# Mutating an antibody Fv against a RelE/ParE family toxin

The target was a bacterial type II toxin-antitoxin system RelE/ParE family toxin.

Target sequence (residues named without a prefix): MEFSSLPEFDKELKALLKKYRTLRNDLEVLKKVLRIHPRVYPPVVVRISGLGTETEIYKVKHFRCKALGKGVRSGIRVVYVYFPAEERIEFAEIYYKEKDDRDCDKKRILKYYS

Starting Fv (heavy chain H: and light chain L:, each numbered sequentially): VH: EVQLVESGAEVKKPGSSVKVSCKASGDTISYDVISWVRQAPGQGLEWMGGILLLLDLTNYAQKFQGRVTITADESTSTAYMELSSLRSEDTAVYYCARYDLSKLTDDQPTGGLDVWGQGTTVTVSS VL: QSALTQPASVSGSLGQSVTISCTGSSSNSIDGKGVSWYQQHPGKAPNLMIYDNNRPSGVSNRFSGSKSGNTASLTISGLQAEDEADYYCSSYQGVVYLVFGGGTKLTVL

Folding the sequences together gives this model.
């Protein structure tokens, strides 16, 4: 299993690391789980659909950040794309959930994966 | 060195609940799978369920689905297993054990339950 | 019914070798999956002896693991009296999901 990331993801991660210091280590453990189970099922990982693409897009909804130190849900969301034929996962977006959770940055997904 | 320390022995009546705690050293509660394994007198090991707190991911053996609840509290570095509607058949030693995900390679999962609690004896009697 | 099948008992003489088998089922196949082995003495917690073909630090090289298809094996060479114990196989079947074999009592003659 190969891992890559979009430039926008790298930027978002860098910004989040300023407040969420453990997030890099937290993501390394997430990668180990995704190597074994790239399609982790609801409610933890959900598939994003309805974008007019056959690309397999997933969102990690139950992702803790150790730096927050509380609760099972940190508000951090990770969006990734799985390419089964290539055995590759590409991290597309990472963000902190505001009041309402959103599926993903649809414009970015359509730019890179349509 | 990682250590798991469980709560003390309990005597319960049928129909009640028991909640066993498992205090872990280091970052184990945050990053590792904590499994609960029980052993009735003279019987084999029986996996009950486990939790990976990082992803809020909990799984239970089908036999215990609906009666077992596994949780973890990162602030106290403690995992919990609660078994409800107790019956005499639930008399057993209850172990917590750690599966270290951070040491897995890129190949197949090759770890195991490398650290065990001392076990908590739960006796269910009328 | 145990998810993984082990013989109920095996025996061997001091200094000999024994092999304990662990076979997956149709619903709990171990082909292509990790298998671990645990030793348990009476009144004590289980102790991890083997994960796949690896030994944790401090485990004697008399213990070795192998797997072929849907059957895993624990081999103990140079049997000693302290090897008399119960032995369990286990397999990681999914994220936070494990199954155990029914256990094997090893008697050292």
């Amino acid at each position: 299993m190969e891992f890559s990331s979009l430039p926008e993801f790298d930027k978002e991660l860098k910004a989040l690391l300023k407040k969420y210091r453990t997030l890099r280590n937290d993501l390394e453990v997430l990668k180990k789980v995704l190597r074994i189970h790239p399609r982790v099922y609801p409610p933890v990982v959900v598939r994003i659909s309805g974008l007019g693409t056959e690309t397999e897009i997933y969102k990690v909804k139950h992702f803790r950040c150790k730096a927050l130190g509380k609760g099972v849900r940190s508000g951090i969301r990770v969006v990734y794309v799985y390419f089964p034929a290539e055995e590759r996962i590409e991290f597309a977006e990472i963000y902190y959930k505001e009041k309402d959770d959103r599926d993903c940055d649809k414009k970015r997904i359509l730019k890179y994966y349509s | 060195e990682v250590q798991l320390v469980e709560s003390g022995a309990e005597v319960k009546k049928p129909g009640s609940s028991v909640k066993v705690s498992c205090k872990a050293s280091g970052d184990t509660i945050s990053y590792d799978v904590i499994s609960w394994v029980r052993q009735a007198p003279g019987q084999g090991l029986e996996w009950m369920g486990g939790i990976l707190l990082l992803l809020d991911l909990t799984n239970y053996a089908q036999k215990f689905q609906g009666r077992v609840t596994i949780t973890a509290d990162e602030s106290t570095s403690t995992a919990y297993m609660e078994l409800s509607s107790l019956r005499s058949e639930d008399t057993a030693v209850y172990y917590c054990a750690r599966y270290d995900l951070s040491k897995l390679t890129d190949d197949q999962p090759t770890g195991g339950l490398d650290v065990w609690g001392q076990g908590t004896t739960v006796t269910v009697s009328s | 019914q145990s998810a993984l099948t082990q013989p109920a008992s095996v025996s061997g003489s001091l200094g000999q070798s024994v092999t304990i088998s662990c076979t997956g089922s149709s619903s709990n196949s171990i082909d292509g999956k990790g298998v671990s082995w645990y030793q348990q003495h009476p009144g004590k917690a289980p102790n991890l002896m083997i994960y796949d073909n690896n030994r944790p630090s401090g485990v004697s090289n008399r213990f070795s693991g192998s797997k072929s298809g849907n059957t895993a094996s624990l081999t103990i060479s140079g049997l000693q009296a302290e090897d008399e114990a119960d032995y369990y196989c286990s397999s990681y079947q999914g994220v936070v999901y494990l199954v155990f074999g029914g256990g094997t009592k090893l008697t050292v003659l």

All structures and binding outcomes described here were computed, and none was measured.

1. The mutation H:L54->E replaced a CDR-H2 leucine that lay against D26, V29, F63 and R64 of the target and shared a main-chain hydrogen bond with R64. In this mutant, predicted binding was greatly diminished. The variant could not be placed reliably on the target, so its contacts were unknown. A carboxylate would probably be costly here, shielded from water by V29 and F63 and repelled by D26. The starting Fv remained the working design.

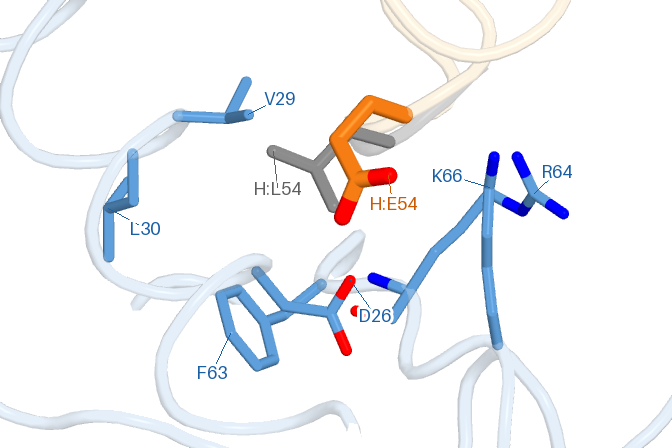
H:L54->E is shown with the old side chain in gray, the new one in orange, and target residues D26, V29, L30, F63, R64 and K66 in blue. Here and below, any dashes link polar atoms that lie close in one sampled model; the text follows the consensus of the predictions, so the two can differ.

2. H:L55->N in CDR-H2 was combined with H:L101->Q in CDR-H3. H:L55 had rested on L30 and V33 of a target helix, while H:L101 only grazed K32. Under these mutations, predicted affinity went down sharply. No dependable model of the complex emerged. Both changes put a polar amide in place of hydrocarbon, which plausibly weakened hydrophobic packing along the helix, but their effects could not be separated. Neither was kept.

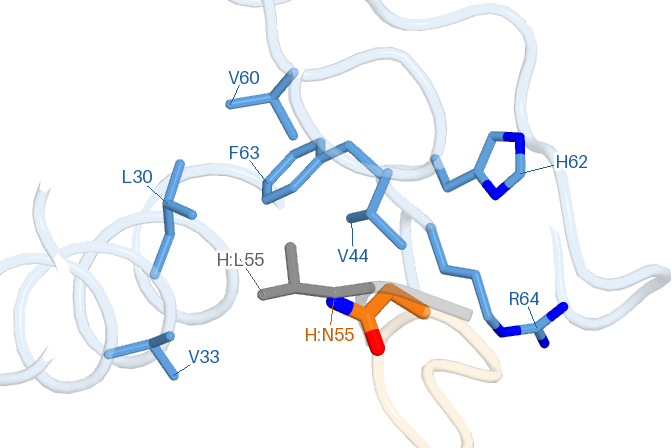
H:L55->N is overlaid on the earlier design's pose, near target residues including L30, V33, V44 and F63.

3. H:L101->N altered only the CDR-H3 leucine that lightly touched K32. The computed outcome was a large loss of binding. The position of the Fv on the target was again uncertain, and so faint an original contact did not explain the result. The leucine may have sheltered the nearby nonpolar surface of V33 and I36, or supported the shape of its own loop, in a way that a small amide could not. The working design was unchanged.

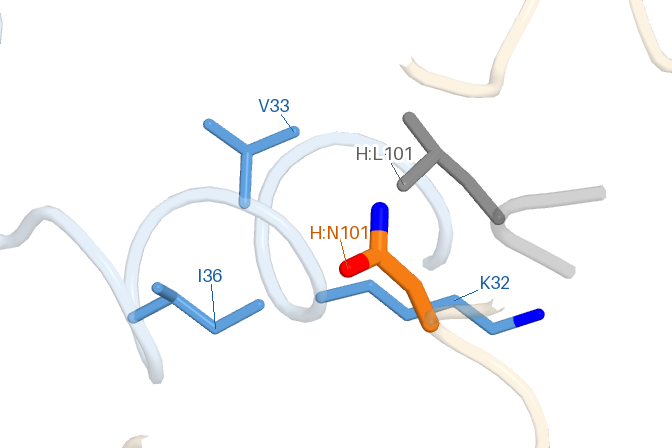
H:L101->N is shown with target residues K32, V33 and I36.

4. H:G112->D placed an acidic side chain on a CDR-H3 glycine that had no lasting contact with the target. This variant was predicted to bind about as tightly as the working design. The aspartate also stayed clear of the target. Elsewhere, L:V95 gained packing against Y41, and the framework residue H:E74 lost its packing against K66. The position was probably too far from the interface for its charge to matter, and the mutation was not carried forward.

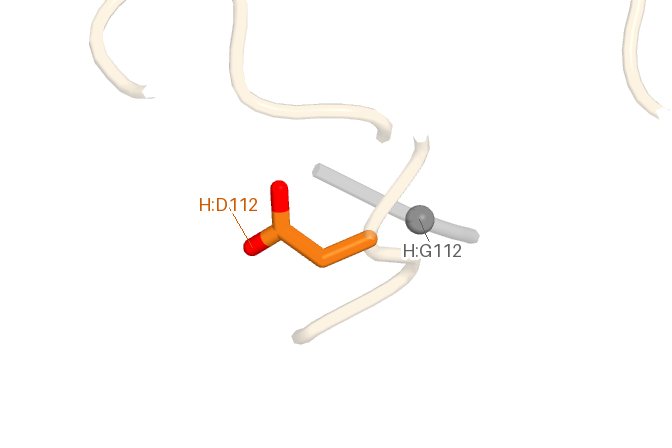
H:G112->D is shown with no target residue near enough to be drawn.

5. H:S30->R lengthened a CDR-H1 residue that had leaned against K66. In this mutant, predicted binding was enhanced. The arginine formed a salt bridge with D26 and a hydrogen bond to the backbone of R64 while still touching K66, although its neighbor H:Y31 lost contact with that lysine. The likely advantage was reach combined with charge, since arginine could deliver a positive, hydrogen-donating group to an acid that serine had not engaged. This variant became the working design.

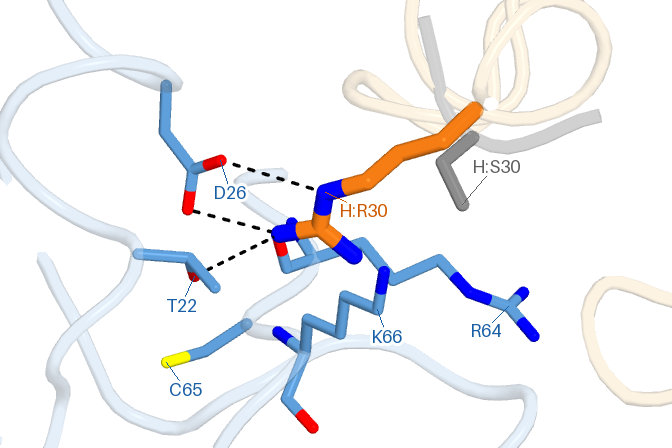
H:S30->R is shown with target residues T22, D26, R64, C65 and K66.

6. H:D32->S in CDR-H1 and H:T110->Q in CDR-H3 replaced residues that made no consistent contact with the target. The outcome was a predicted gain in binding. H:S32 remained out of contact, but H:Q110 reached I36. In addition, H:Y31 gained a hydrogen bond to the backbone of D26, H:L101 settled against V29, and the backbone of H:S102 bonded to K32. The longer glutamine may have extended the interface, and removing an acid may have eased the approach to the surface around D26, but neither mutation was tested alone. Both entered the working design.

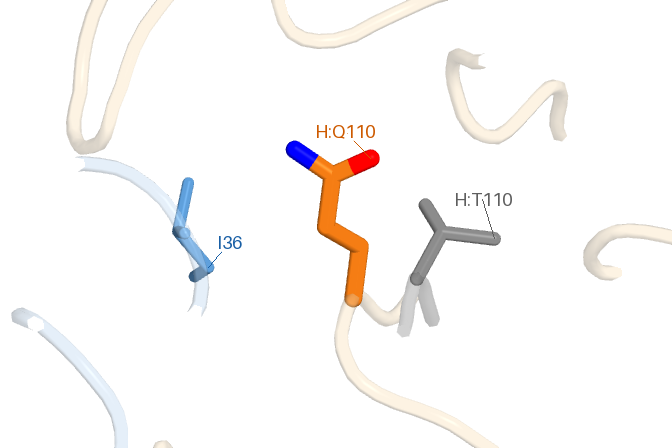
H:T110->Q is shown with target residue I36.

7. H:R30->M was paired with H:L54->H. The arginine had bonded to the D26 carboxylate and the R64 backbone, while the leucine touched D26, V29 and F63 and made its main-chain bond with R64. Under these mutations, modelled affinity went down. H:M30 lay against R64 and K66 but lacked the arginine's polar interactions. H:H54 retained the leucine's contacts and added hydrogen bonds to the backbones of D26 and R64. Meanwhile, H:Y31 lost its bond to the D26 backbone, and H:L55 lost its packing against V44. The missing salt bridge, a polar ring in a partly hydrophobic site, or both could have been responsible. The pair was set aside.

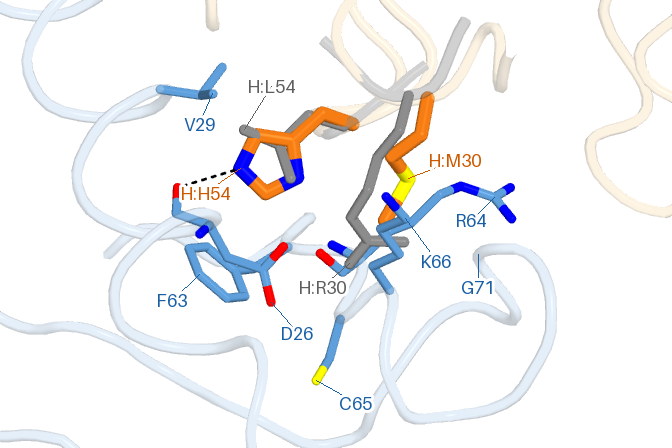
H:L54->H and H:R30->M are shown with target residues including D26, V29, F63, R64 and K66.

8. H:L53->P put proline in place of a CDR-H2 leucine that rested against R64. This variant was predicted to bind more tightly than the working design. The proline only brushed R64, and the backbone bond from H:S102 to K32 disappeared, so the contacts did not account for the improvement. Because proline restricts backbone rotation, it may have held CDR-H2 in a shape that presented H:L54 and H:L55 to the target. The mutation was added to the working design.

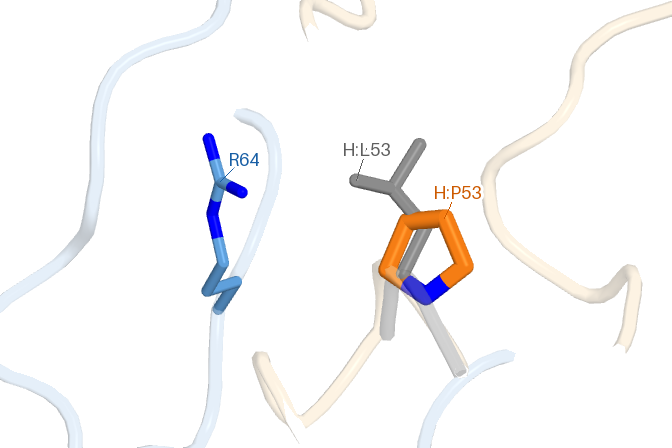
H:L53->P is shown with target residue R64.

9. H:L54->W was made together with H:L104->E in CDR-H3. H:L54 had touched D26 and V29 and bonded to the R64 main chain, and the backbone of H:L104 had bonded to K32. In this double mutant, computed binding was severely diminished. The tryptophan spread across D26, V29, L30, F63 and R64, with hydrogen bonds to D26 and the R64 backbone. H:E104 kept the bond to K32, and H:S102 regained its own. However, H:L55 lost contact with L30, as did H:P109 with I36. The bulky indole may have gained its contacts by displacing other parts of the interface, although the new charge at H:E104 could also have contributed. Neither mutation was retained.

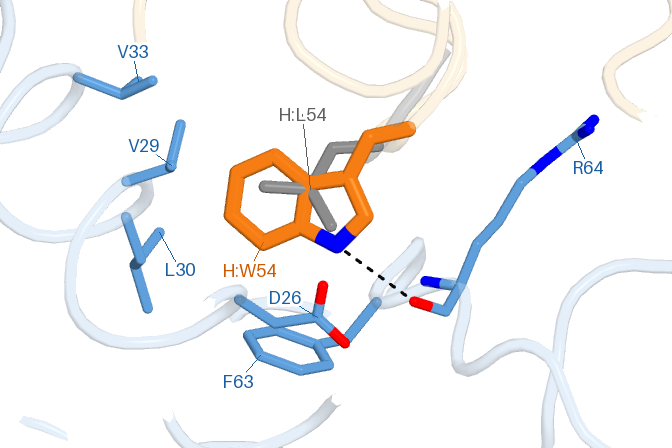
H:L54->W is shown with target residues D26, V29, L30, V33, F63 and R64.

10. H:L54->K introduced a positive charge at the leucine that lay against D26 and V29 and paired with the R64 backbone. Under this mutation, predicted affinity fell steeply. No bound arrangement could be assigned with confidence. Although D26 offered an opposite charge, the lysine would have sat near nonpolar V29 and L30 and basic R64 and K66, with H:R30 already engaging the acid. Together with the glutamate variant, this suggested that the site tolerated charge of either sign poorly. The working design kept its leucine.

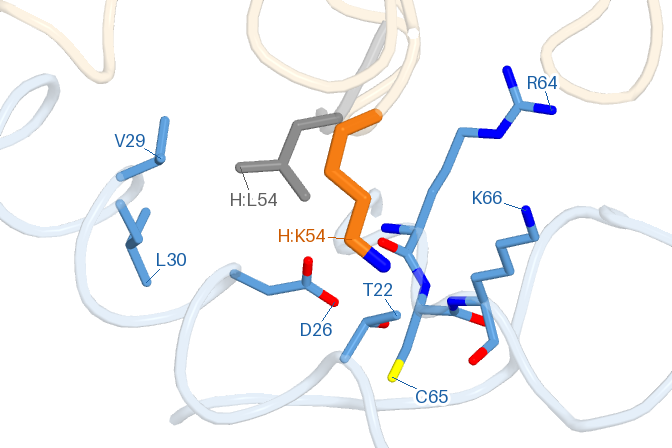
H:L54->K is overlaid on the earlier design's pose, near target residues including D26, V29, L30, R64 and K66.

11. H:L57->I in CDR-H2 accompanied H:S102->D in CDR-H3. The leucine had packed against V44, and the serine made only glancing contact with V29 and K32. The modelled outcome was a loss of binding. H:I57 still touched V44, while H:D102 pressed against V29 and bonded to K32 through its backbone. H:Y31 gained a hydrogen bond to N25 and H:D56 gained packing against R64, but L:V95 lost contact with I36. These shifts gave no clear explanation. A carboxylate against valine may have been unfavorable, or the branched isoleucine may have strained CDR-H2. Both mutations were dropped.

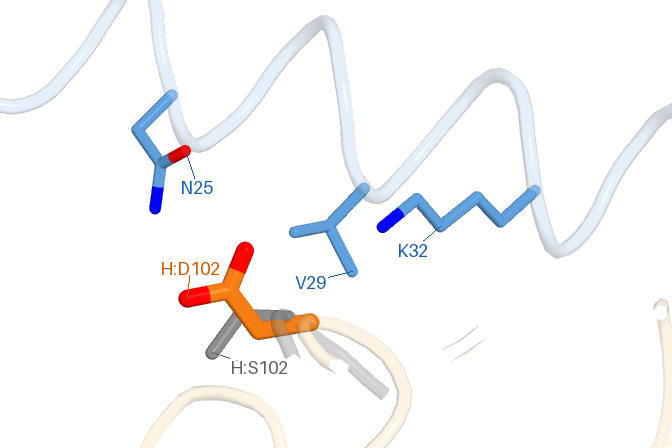
H:S102->D is shown with target residues N25, V29 and K32.

12. H:D56->N neutralized a CDR-H2 aspartate that formed a salt bridge with R73 in the working design. The variant was expected to bind about as tightly as that design. The asparagine gave up the salt bridge and lay against R64, while H:L54 regained contact with F63. The bridge may have contributed little, as is common for ion pairs exposed to water, or the new packing may have offset its loss. The aspartate stayed.

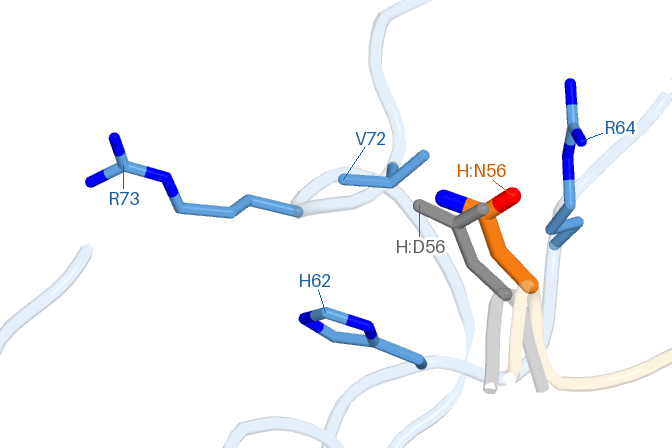
H:D56->N is shown with target residues H62, R64, V72 and R73.

13. H:L101->Y and L:V95->Y introduced aromatic rings into CDR-H3 and CDR-L3. H:L101 had touched V29 and made a backbone hydrogen bond to K32. L:V95 had nestled against V33, I36 and H37, with a backbone hydrogen bond to H37. In this mutant, predicted binding was greatly diminished. The complex could not be modelled reliably. Either tyrosine may have been too large for a site where an aliphatic side chain already met the helix, but the cost could not be assigned to one of them. The working design stood.

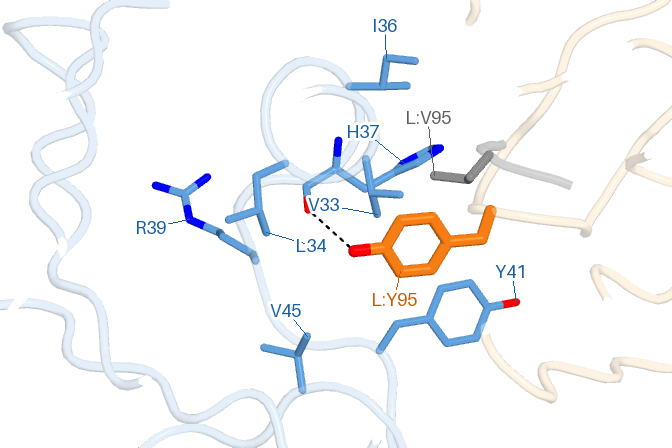
L:V95->Y is shown with target residues including V33, I36, H37 and Y41.

14. H:L54->V was combined with H:S102->Q. The leucine had contacted D26, V29 and the R64 backbone, and the serine had skimmed V29 and K32. Under these mutations, computed affinity held roughly steady. The valine lost contact with V29 but kept the packing against D26 and the main-chain bond with R64. The glutamine only brushed N25, V29 and K32, and H:D56 gained packing against R64. Valine was probably tolerated because, like leucine, it was nonpolar and compact enough to leave the neighboring residues in place. The mutations were not adopted.

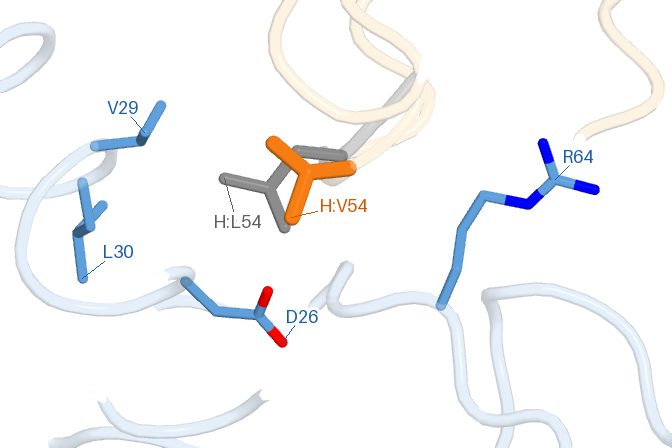
H:L54->V is shown with target residues D26, V29, L30 and R64.

15. H:L52->F enlarged a CDR-H2 leucine that just reached V33, and H:D107->N neutralized a CDR-H3 residue with no persistent target contact. The predicted outcome was no real change in binding. The phenylalanine packed against V33, while the asparagine remained out of contact. H:D56 gained packing against R64 and H:S102 a backbone bond to K32, but H:L55 drew away from L30 and V33, and H:L101 from V29. The ring seemed to redistribute hydrophobic packing without adding to it. Neither mutation was carried forward.

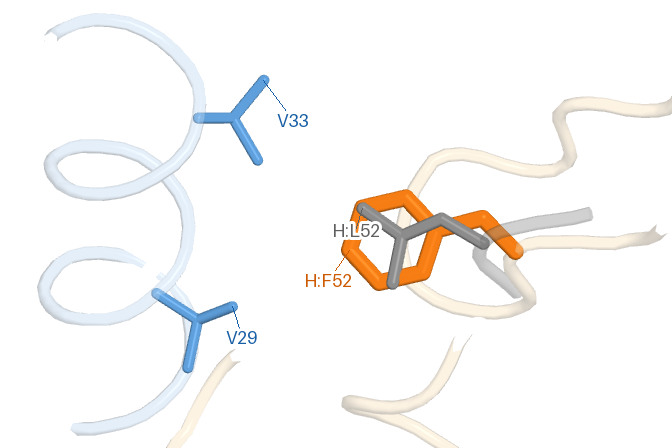
H:L52->F is shown with target residues V29 and V33.

The best design overall was variant 8, which carried H:S30->R, H:D32->S, H:L53->P and H:T110->Q with an unchanged light chain. It was predicted to bind far better than the starting Fv, and its interface was modelled with confidence.

Final sequence: VH: EVQLVESGAEVKKPGSSVKVSCKASGDTIRYSVISWVRQAPGQGLEWMGGILPLLDLTNYAQKFQGRVTITADESTSTAYMELSSLRSEDTAVYYCARYDLSKLTDDQPQGGLDVWGQGTTVTVSS VL: QSALTQPASVSGSLGQSVTISCTGSSSNSIDGKGVSWYQQHPGKAPNLMIYDNNRPSGVSNRFSGSKSGNTASLTISGLQAEDEADYYCSSYQGVVYLVFGGGTKLTVL

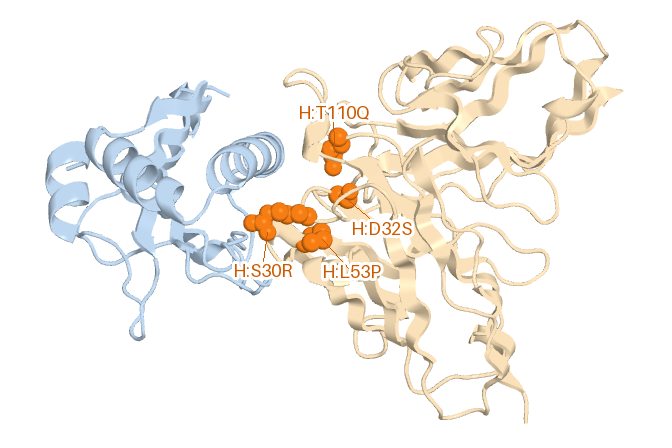
The whole final complex is shown with the target in pale blue, the Fv in pale orange, and the side chains that differ from the start as orange spheres.

The predictions favored a binder that laid moderately sized hydrophobic side chains along the target's helical face at V29, L30, V33 and I36. H:L54, which touched D26 and V29 and paired with the R64 backbone, was best served by a compact aliphatic residue, with leucine and apparently valine both suitable. Leucine was also favored at H:L101, beside V29. Evidence from paired mutations supported keeping H:L55 against L30, V33, V44 and F63, and L:V95 against V33, I36 and H37. H:Y31, H:L57 and H:P109 completed the packing.

Around this surface, the predictions favored a long, positive side chain at H:R30 to reach D26, proline at H:P53, and the combination of H:S32 with H:Q110, which touched I36. Salt bridges from H:E74 to R64 and from H:D106 to R35 were present but untested, while the one from H:D56 to R73 appeared dispensable.

The predictions argued most clearly against a charge at H:L54 or a small polar amide at H:L101. Paired mutations also cautioned against rings at H:L54, H:L101 and L:V95, a polar residue at H:L55, and an acid at H:S102. Added contacts alone were a poor guide to predicted binding, particularly when a larger side chain gained them as its neighbors lost theirs.